Antibody mutations against a FeoC domain protein

The target is the transcriptional regulator HTH-type FeoC domain-containing protein from the PVC group.

Target sequence: MISQIKKLLRERGPLSLRDLSLHFAMDPDALEPVLKLLVDKQQATVTLVGCSSKGCDGCSCTSLADMMVYKLAA

Starting Fv, with the heavy chain (HC) and light chain (LC) each numbered sequentially: VH: QVQLVQSGAEVKKPGASVKVSCKASGYTSTNYLIHWVRQAPGQRLEWMGDILFSYGITGYNQKFKGRVTITRDTSASTAYMELSSLRSEDTAVYYCAREKSVDDVSWGQGTLVTVSS VL: DIVMTQSPLSLPVTPGEPASISCRSRQSLQDSSGNNLLAWYLQKPGQSPQLLIYKASDRLSGVPDRFSGSGSGTDFTLKISRVEAEDVGVYYCFQFLQLPYTFGGGTKLEIK

Co-folded model of the target and the binder:
Amino acid sequence: MISQIKKLLRERGPLSLRDLSLHFAMDPDALEPVLKLLVDKQQATVTLVGCSSKGCDGCSCTSLADMMVYKLAA
Amino acid sequence: QVQLVQSGAEVKKPGASVKVSCKASGYTSTNYLIHWVRQAPGQRLEWMGDILFSYGITGYNQKFKGRVTITRDTSASTAYMELSSLRSEDTAVYYCAREKSVDDVSWGQGTLVTVSS
Amino acid sequence: DIVMTQSPLSLPVTPGEPASISCRSRQSLQDSSGNNLLAWYLQKPGQSPQLLIYKASDRLSGVPDRFSGSGSGTDFTLKISRVEAEDVGVYYCFQFLQLPYTFGGGTKLEIK
């Protein structure tokens, strides 16, 4: 799973927890700990984006899953 | 059920600092926001800032930037708000609130901070 | 900062009668999906705020259906169809579209 997440982020760039949840058909609360492992190892970064900062096109700003955006670290 | 318990009331002199704690109890994930909101006597509620608990990522109201620091201790399930360089205008009840989603919000009981000379 | 203006500031109501509270924002509270990022809170005397309505019109579970929210963009209304003694307190509108999040000035509902 970790290698699949890295591949997806490499190919598509920054994705929200919601986007990743939909892609892998996993509950956001089940997926987030896996993503946190990547962030803790400095292999990915997470940003909390609001609707006014326009970090996601068409996002609903009603859930943390929509506002937590991941990308590969350099 | 999630319950937020805040530290007790404090009396401070101008120029001091105060650190208010907010402990979450019950079964919870660590993927949530803790907001800090204050209310001076007879005044509206005022959002001060928040923290994404699992990652420690903070957002601040610019009005308080430089004076407010929001932190957390994941092993204690506790968030903290520290306000420095206190003035009499900072006399207020300080609330924490836990947000998982816009429809899943819980509030602490509030902490009265009195700043007087 | 998004300025939130409420009216009236004080609202005395006879029990059993309706109440209506207005909230206006200086700019639209709609996100890119068309959701109105506006909530209504009640603060009963001596208590912490409690959420009643989110996304302008969605009632939180356990909130009586005599409470209803409406409006879009910059103009929002909270209605109580039949005021009860337990409804006494200060009502705040709250925007969570952009930082800093801001509250309205409050409307004090009282029984006359």

All structures and binding outcomes here are computed predictions, not measurements.

Problem: What does HC N31L + M33-for-leucine, written HC N31L + L33M, do in CDR-H1 of the starting design?

Solution: Predicted binding is improved, and this variant becomes the incumbent, the best design so far and the base for further mutations. HC L31 keeps asparagine's contacts with target E32 and M68 and adds L64, while HC M33 reaches target L48 as well as L64. Broader hydrophobic packing plausibly outweighs a lost backbone hydrogen bond between HC V102 and target T62, though neither mutation can be credited alone.

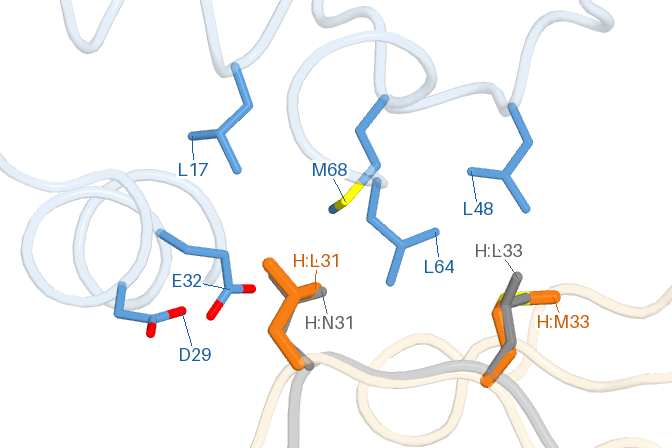
HC N31L + L33M near target E32, L48, L64 and M68, with old side chains gray, new ones orange and target residues blue. Throughout, dashed lines are the polar contacts of just the one model drawn; the description keeps to bonds found in a majority of the models.

Problem: How does HC E99Q + K100R + LC F96Q, in CDR-H3 and CDR-L3, compare with the incumbent?

Solution: It scores above the incumbent, and all three mutations carry forward. HC R100 retains lysine's salt bridge to target D29 and adds a backbone hydrogen bond with L64. HC 99 and LC 96 make no stable target contact before or after, so any contribution from them is probably indirect.

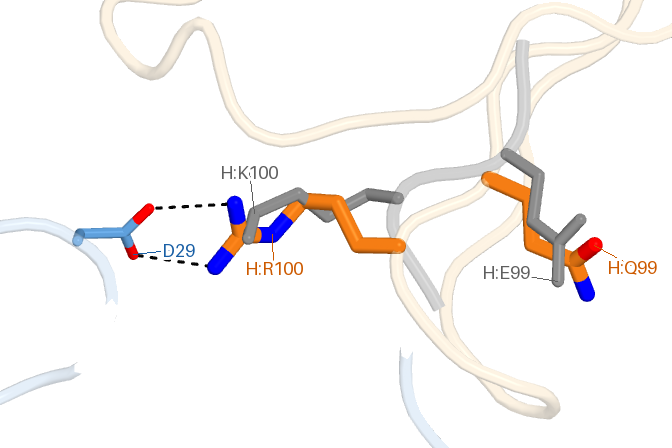
HC E99Q + K100R with target D29.

Problem: What follows from HC L31S, which puts a small polar residue in CDR-H1?

Solution: Predicted binding is reduced, so leucine stays. Serine hydrogen-bonds to target E32 and still touches M68, but gives up L17, P28 and L64. The polar bond apparently does not repay the loss of that nonpolar packing.

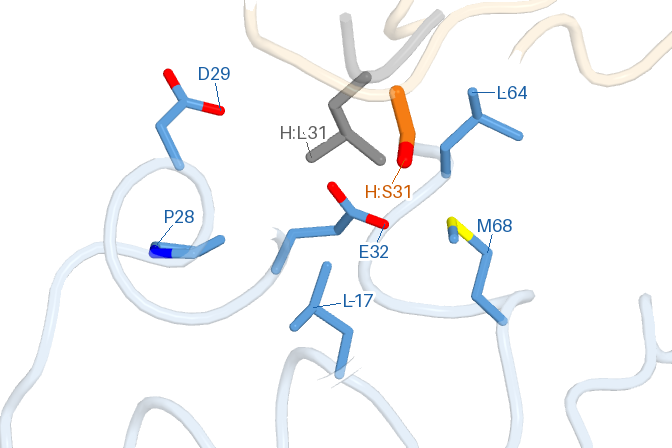
HC L31S among target L17, P28, E32, L64 and M68.

Problem: Does LC D31Y in CDR-L1 alter predicted binding?

Solution: It is essentially unchanged, and the incumbent stands. Aspartate lies against target C51 and C61 and hydrogen-bonds to the C61 backbone, whereas tyrosine keeps only the C51 contact. LC S32 and S33 also lose bonds to this target loop. The contacts do not explain why these losses cost so little.

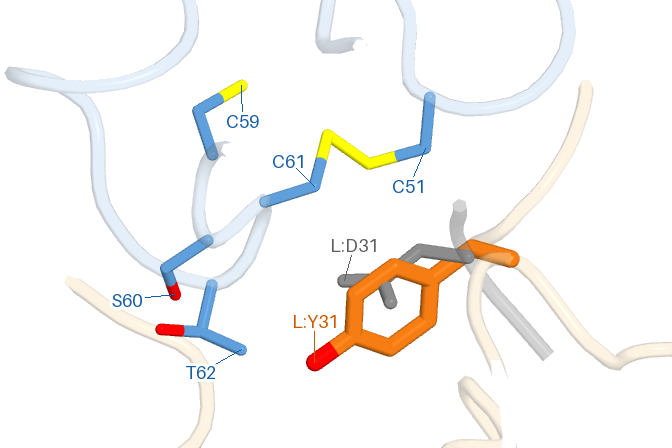
LC D31Y beside target C51, C59 and C61.

Problem: What happens with HC L31S + S101M, spanning CDR-H1 and CDR-H3?

Solution: The variant scores about level with the incumbent and is not adopted. HC S31 loses leucine's packing and bonds to target E32 through its backbone. HC M101 touches target S63 as serine does, and HC R100 gains a salt bridge to target E32. Since HC L31S alone is a predicted loss, HC S101M seems to compensate, perhaps indirectly through that bridge.

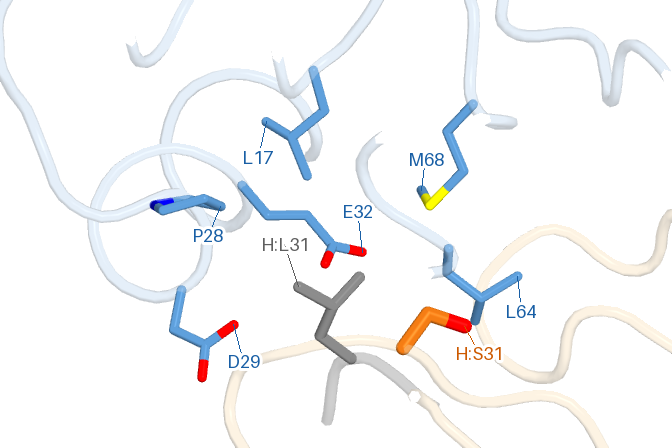
HC L31S with target P28, D29, E32 and M68.

Problem: How does HC V102T + LC L37K, in CDR-H3 and CDR-L1, fare?

Solution: The pair is predicted to weaken binding and is dropped. HC T102 preserves valine's contacts with target T62. LC K37 trades packing on target C61 for contact with C51 and a bond to the C61 backbone, while LC D31 and S33 lose their bonds to that loop's backbone. A disturbed CDR-L1 may be responsible, but the threonine is not tested separately.

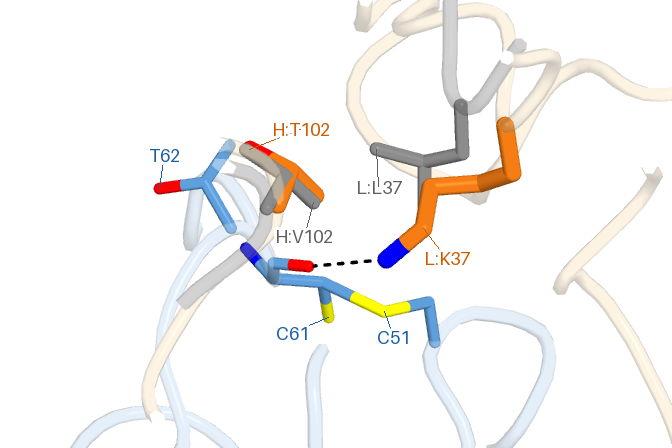
HC V102T + LC L37K near target C51, C61 and T62.

Problem: What is the effect of LC S32Y + L97N, in CDR-L1 and CDR-L3?

Solution: Predicted binding is about the same, and neither mutation is kept. LC S32 bonds to the target backbone at C56, G58 and C59; tyrosine instead bonds at S52 and S53 and rests against K54. LC 97 only grazes target C51 and S52 either way. One set of loop contacts seems to substitute for another.

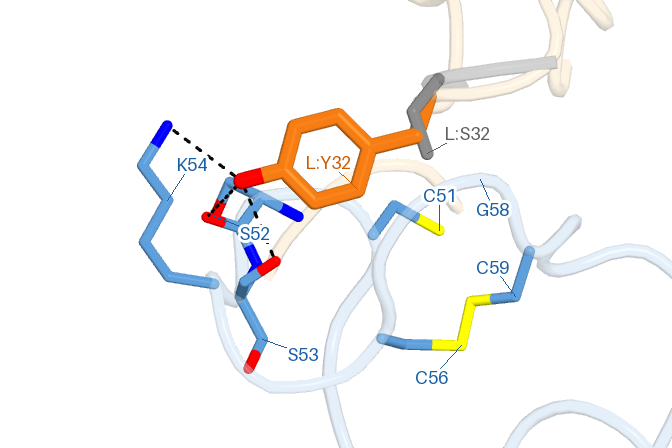
LC S32Y with target S52, S53, K54, C56, G58 and C59.

Problem: Where does HC Y32W + Y55E + S101P, which alters every heavy-chain CDR, rank?

Solution: It scores far below the incumbent and is discarded. No reliable complex is predicted, so the new contacts are unknown. In the incumbent, HC Y55 hydrogen-bonds to target E32 and Y70 and packs against K36, V39, V46 and M68. Glutamate would remove the ring and could repel target E32, although the proline or the bulky tryptophan may also contribute.

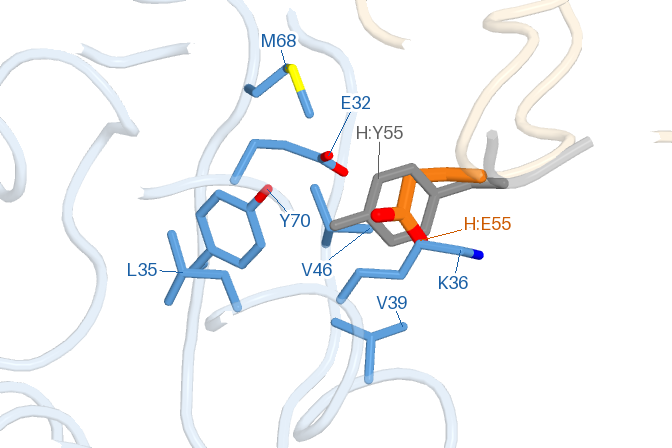
HC Y55E with target E32, K36, V39, V46, M68 and Y70.

Problem: What does the charge reversal LC D31K do in CDR-L1?

Solution: It is predicted to strengthen binding and joins the incumbent. Where aspartate bonds to the target backbone at C61, lysine bonds at C51 and C56 and lies along C59, S60 and C61. Nearby, LC S32 and N35 gain bonds to target D57 and S60, respectively, while LC S32 and S33 give up others. A long side chain ending in an amine probably suits the loop's backbone carbonyls in a way that aspartate and tyrosine do not.

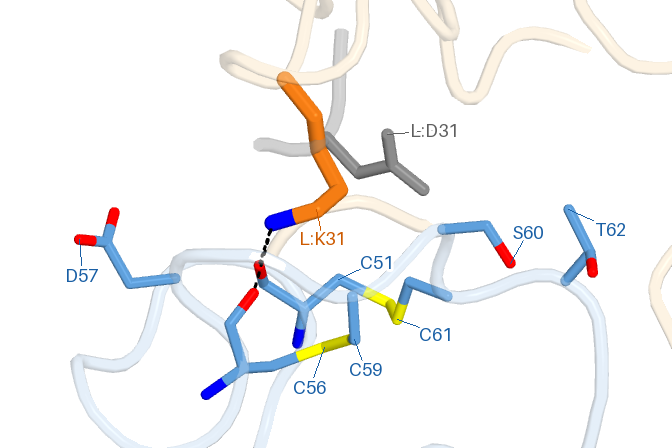
LC D31K among target C51, C56, C59, S60 and C61.

Problem: How does the incumbent respond to HC Y32D + LC N35G + L97H, across CDR-H1, CDR-L1 and CDR-L3?

Solution: The result is a large predicted loss, and nothing is retained. LC G35 loses asparagine's bond to the target S60 backbone. LC H97 merely brushes target C51 and S52, where leucine now packs and makes a backbone bond with S52. LC K31 also loses its bonds to the loop, while HC 32 remains marginal. The damage appears centered on the light chain but cannot be assigned to one mutation.

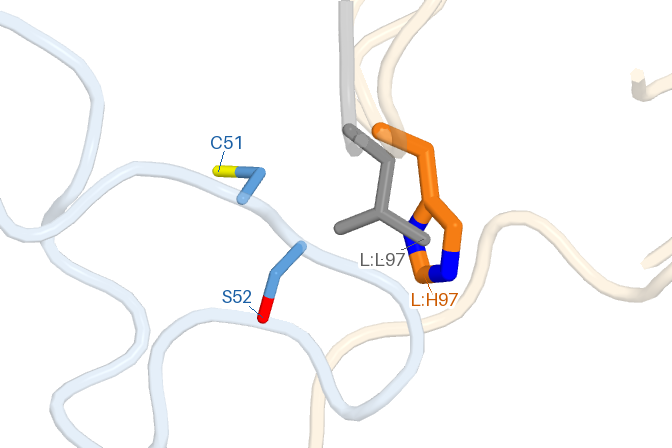
LC L97H beside target C51 and S52.

Problem: What comes of LC L97I, an exchange of isomers in CDR-L3?

Solution: Predicted binding is reduced, and leucine remains. Isoleucine makes only glancing contact with target C51 and S52 and lacks the backbone bond to S52. Its branch sits closer to the main chain, which suggests that shape matters here as well as hydrophobicity.

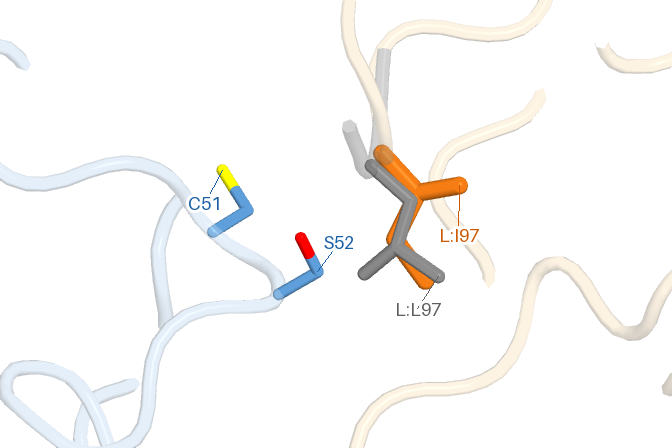
LC L97I beside target C51 and S52.

Problem: How does HC Y32M in CDR-H1 score?

Solution: It is roughly level with the incumbent, which stays. Tyrosine and methionine both just skim target L64, so the ring seems to add little to the interface. Elsewhere, HC L31 gains contact with target D29 and HC M33 loses it with target L64.

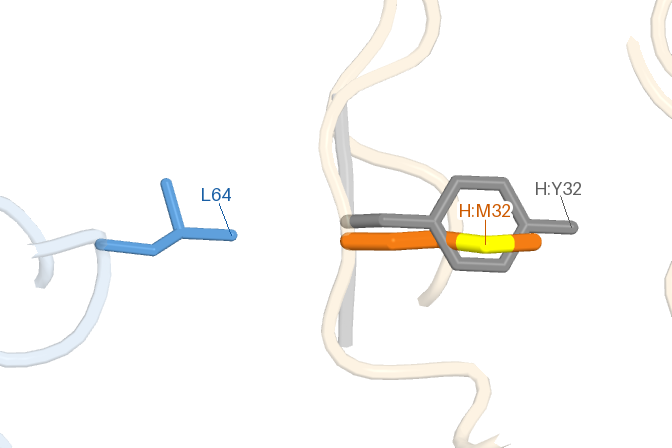
HC Y32M near target L64.

Problem: What is predicted for HC I57T in CDR-H2?

Solution: Predicted binding is greatly reduced, so isoleucine is kept. It lightly touches target V46 and L48, whereas threonine has no persistent contact. LC K31 and S32 also lose contacts with target S60 and D57. Nonpolar cover at this edge may matter, but such modest changes do not explain the size of the drop.

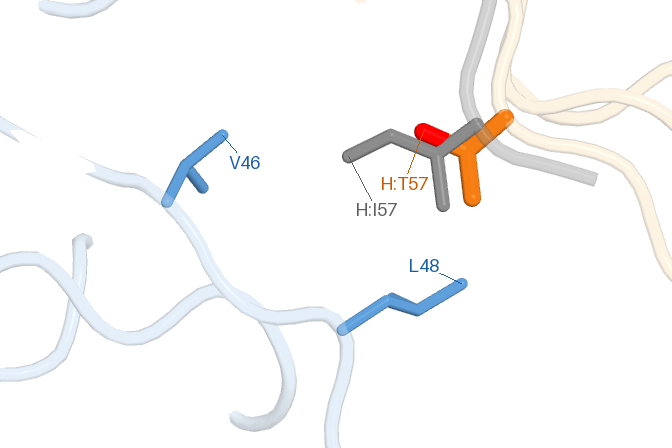
HC I57T near target V46 and L48.

Problem: How does HC Y55D + LC S33V, in CDR-H2 and CDR-L1, compare?

Solution: It scores below the incumbent and is set aside. HC D55 loses tyrosine's hydrogen bonds, keeps only target V46 as a packing partner, and brings a negative charge close to target E32. LC V33 loses just a faint contact with target C59 and S60. The aspartate is the likelier cause, though it is not isolated.

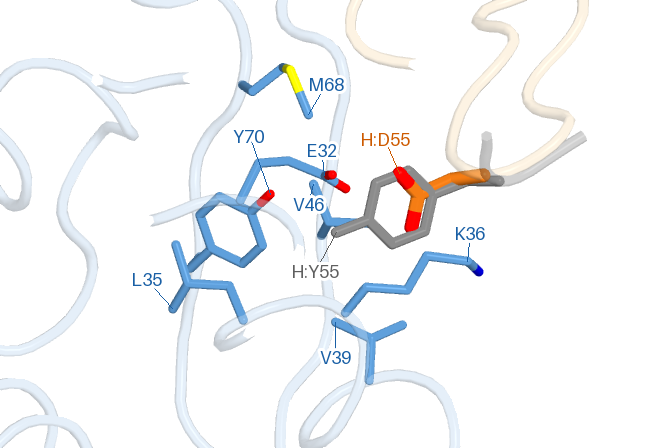
HC Y55D with target E32, K36, V46 and Y70.

Problem: What does HC L31N + I57M + LC L97Y do, in CDR-H1, CDR-H2 and CDR-L3?

Solution: It is predicted to weaken binding sharply and is rejected. HC N31 touches target E32 and M68 but loses L17, P28 and L64. LC Y97 only grazes target S52, without leucine's packing or backbone bond, and HC M57 is as peripheral as isoleucine. HC L52 and Y55 also shed contacts, so losses on both chains probably add up.

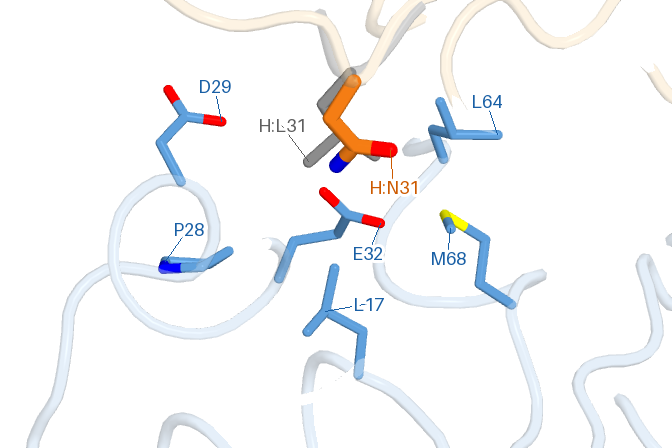
HC L31N among target L17, P28, E32, L64 and M68.

Problem: What results from HC L31F + R100K + LC K31D, in CDR-H1, CDR-H3 and CDR-L1?

Solution: This is a predicted loss, and the incumbent holds. HC F31 keeps leucine's partners and adds target D29 and E32, while HC K100 preserves arginine's salt bridge and backbone bond. LC D31 gives up lysine's broad hold on the loop and contacts only target C61. That reverses an earlier predicted gain and may account for the result, leaving phenylalanine's own effect uncertain.

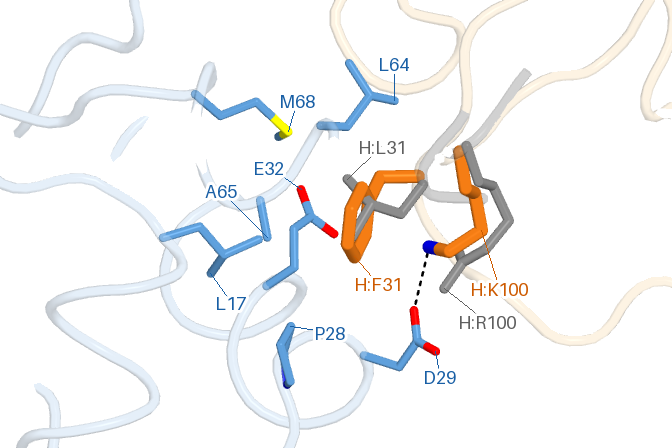
HC L31F + R100K with target L17, P28, D29, E32, L64 and M68.

Problem: How does HC L52F in CDR-H2 fare?

Solution: It scores far below the incumbent and is not kept. Leucine sits against target L64 and M68, but with phenylalanine the complex cannot be placed with confidence. The ring may be too bulky for this space, though there are no new contacts to confirm it.

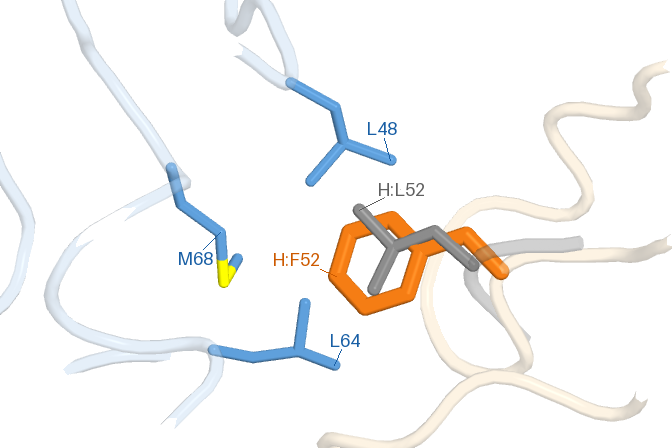
HC L52F with target L48, L64 and M68.

The best design overall carries HC N31L + L33M + E99Q + K100R + LC D31K + F96Q. It scores far above the start, and its interface is confidently predicted.

Final sequence: VH: QVQLVQSGAEVKKPGASVKVSCKASGYTSTLYMIHWVRQAPGQRLEWMGDILFSYGITGYNQKFKGRVTITRDTSASTAYMELSSLRSEDTAVYYCARQRSVDDVSWGQGTLVTVSS VL: DIVMTQSPLSLPVTPGEPASISCRSRQSLQKSSGNNLLAWYLQKPGQSPQLLIYKASDRLSGVPDRFSGSGSGTDFTLKISRVEAEDVGVYYCFQQLQLPYTFGGGTKLEIK

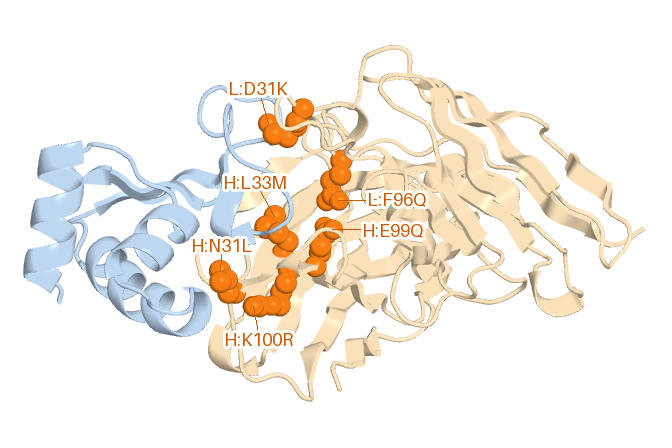
The final complex, with the target pale blue, the binder pale orange and side chains that differ from the start as orange spheres.

On the heavy chain, the predictions favor nonpolar side chains around target L64 and M68: leucine at HC 31 and HC 52, alongside methionine at HC 33. They favor tyrosine at HC 55, which combines broad packing with hydrogen bonds to target E32 and Y70, and isoleucine at HC 57. A positive residue at HC 100 pairs with target D29, while HC 32 tolerates methionine.

On the light chain, the predictions favor a hold on the target's cysteine-rich loop, with lysine at LC 31 bonding to its backbone, small polar neighbors at LC 32 and 35, and leucine at LC 97 against target C51 and S52. As single mutations, they disfavor HC L52F and HC I57T most, followed by HC L31S and LC L97I. Acidic residues at HC 55 also look best avoided, although that evidence comes only from combined mutations.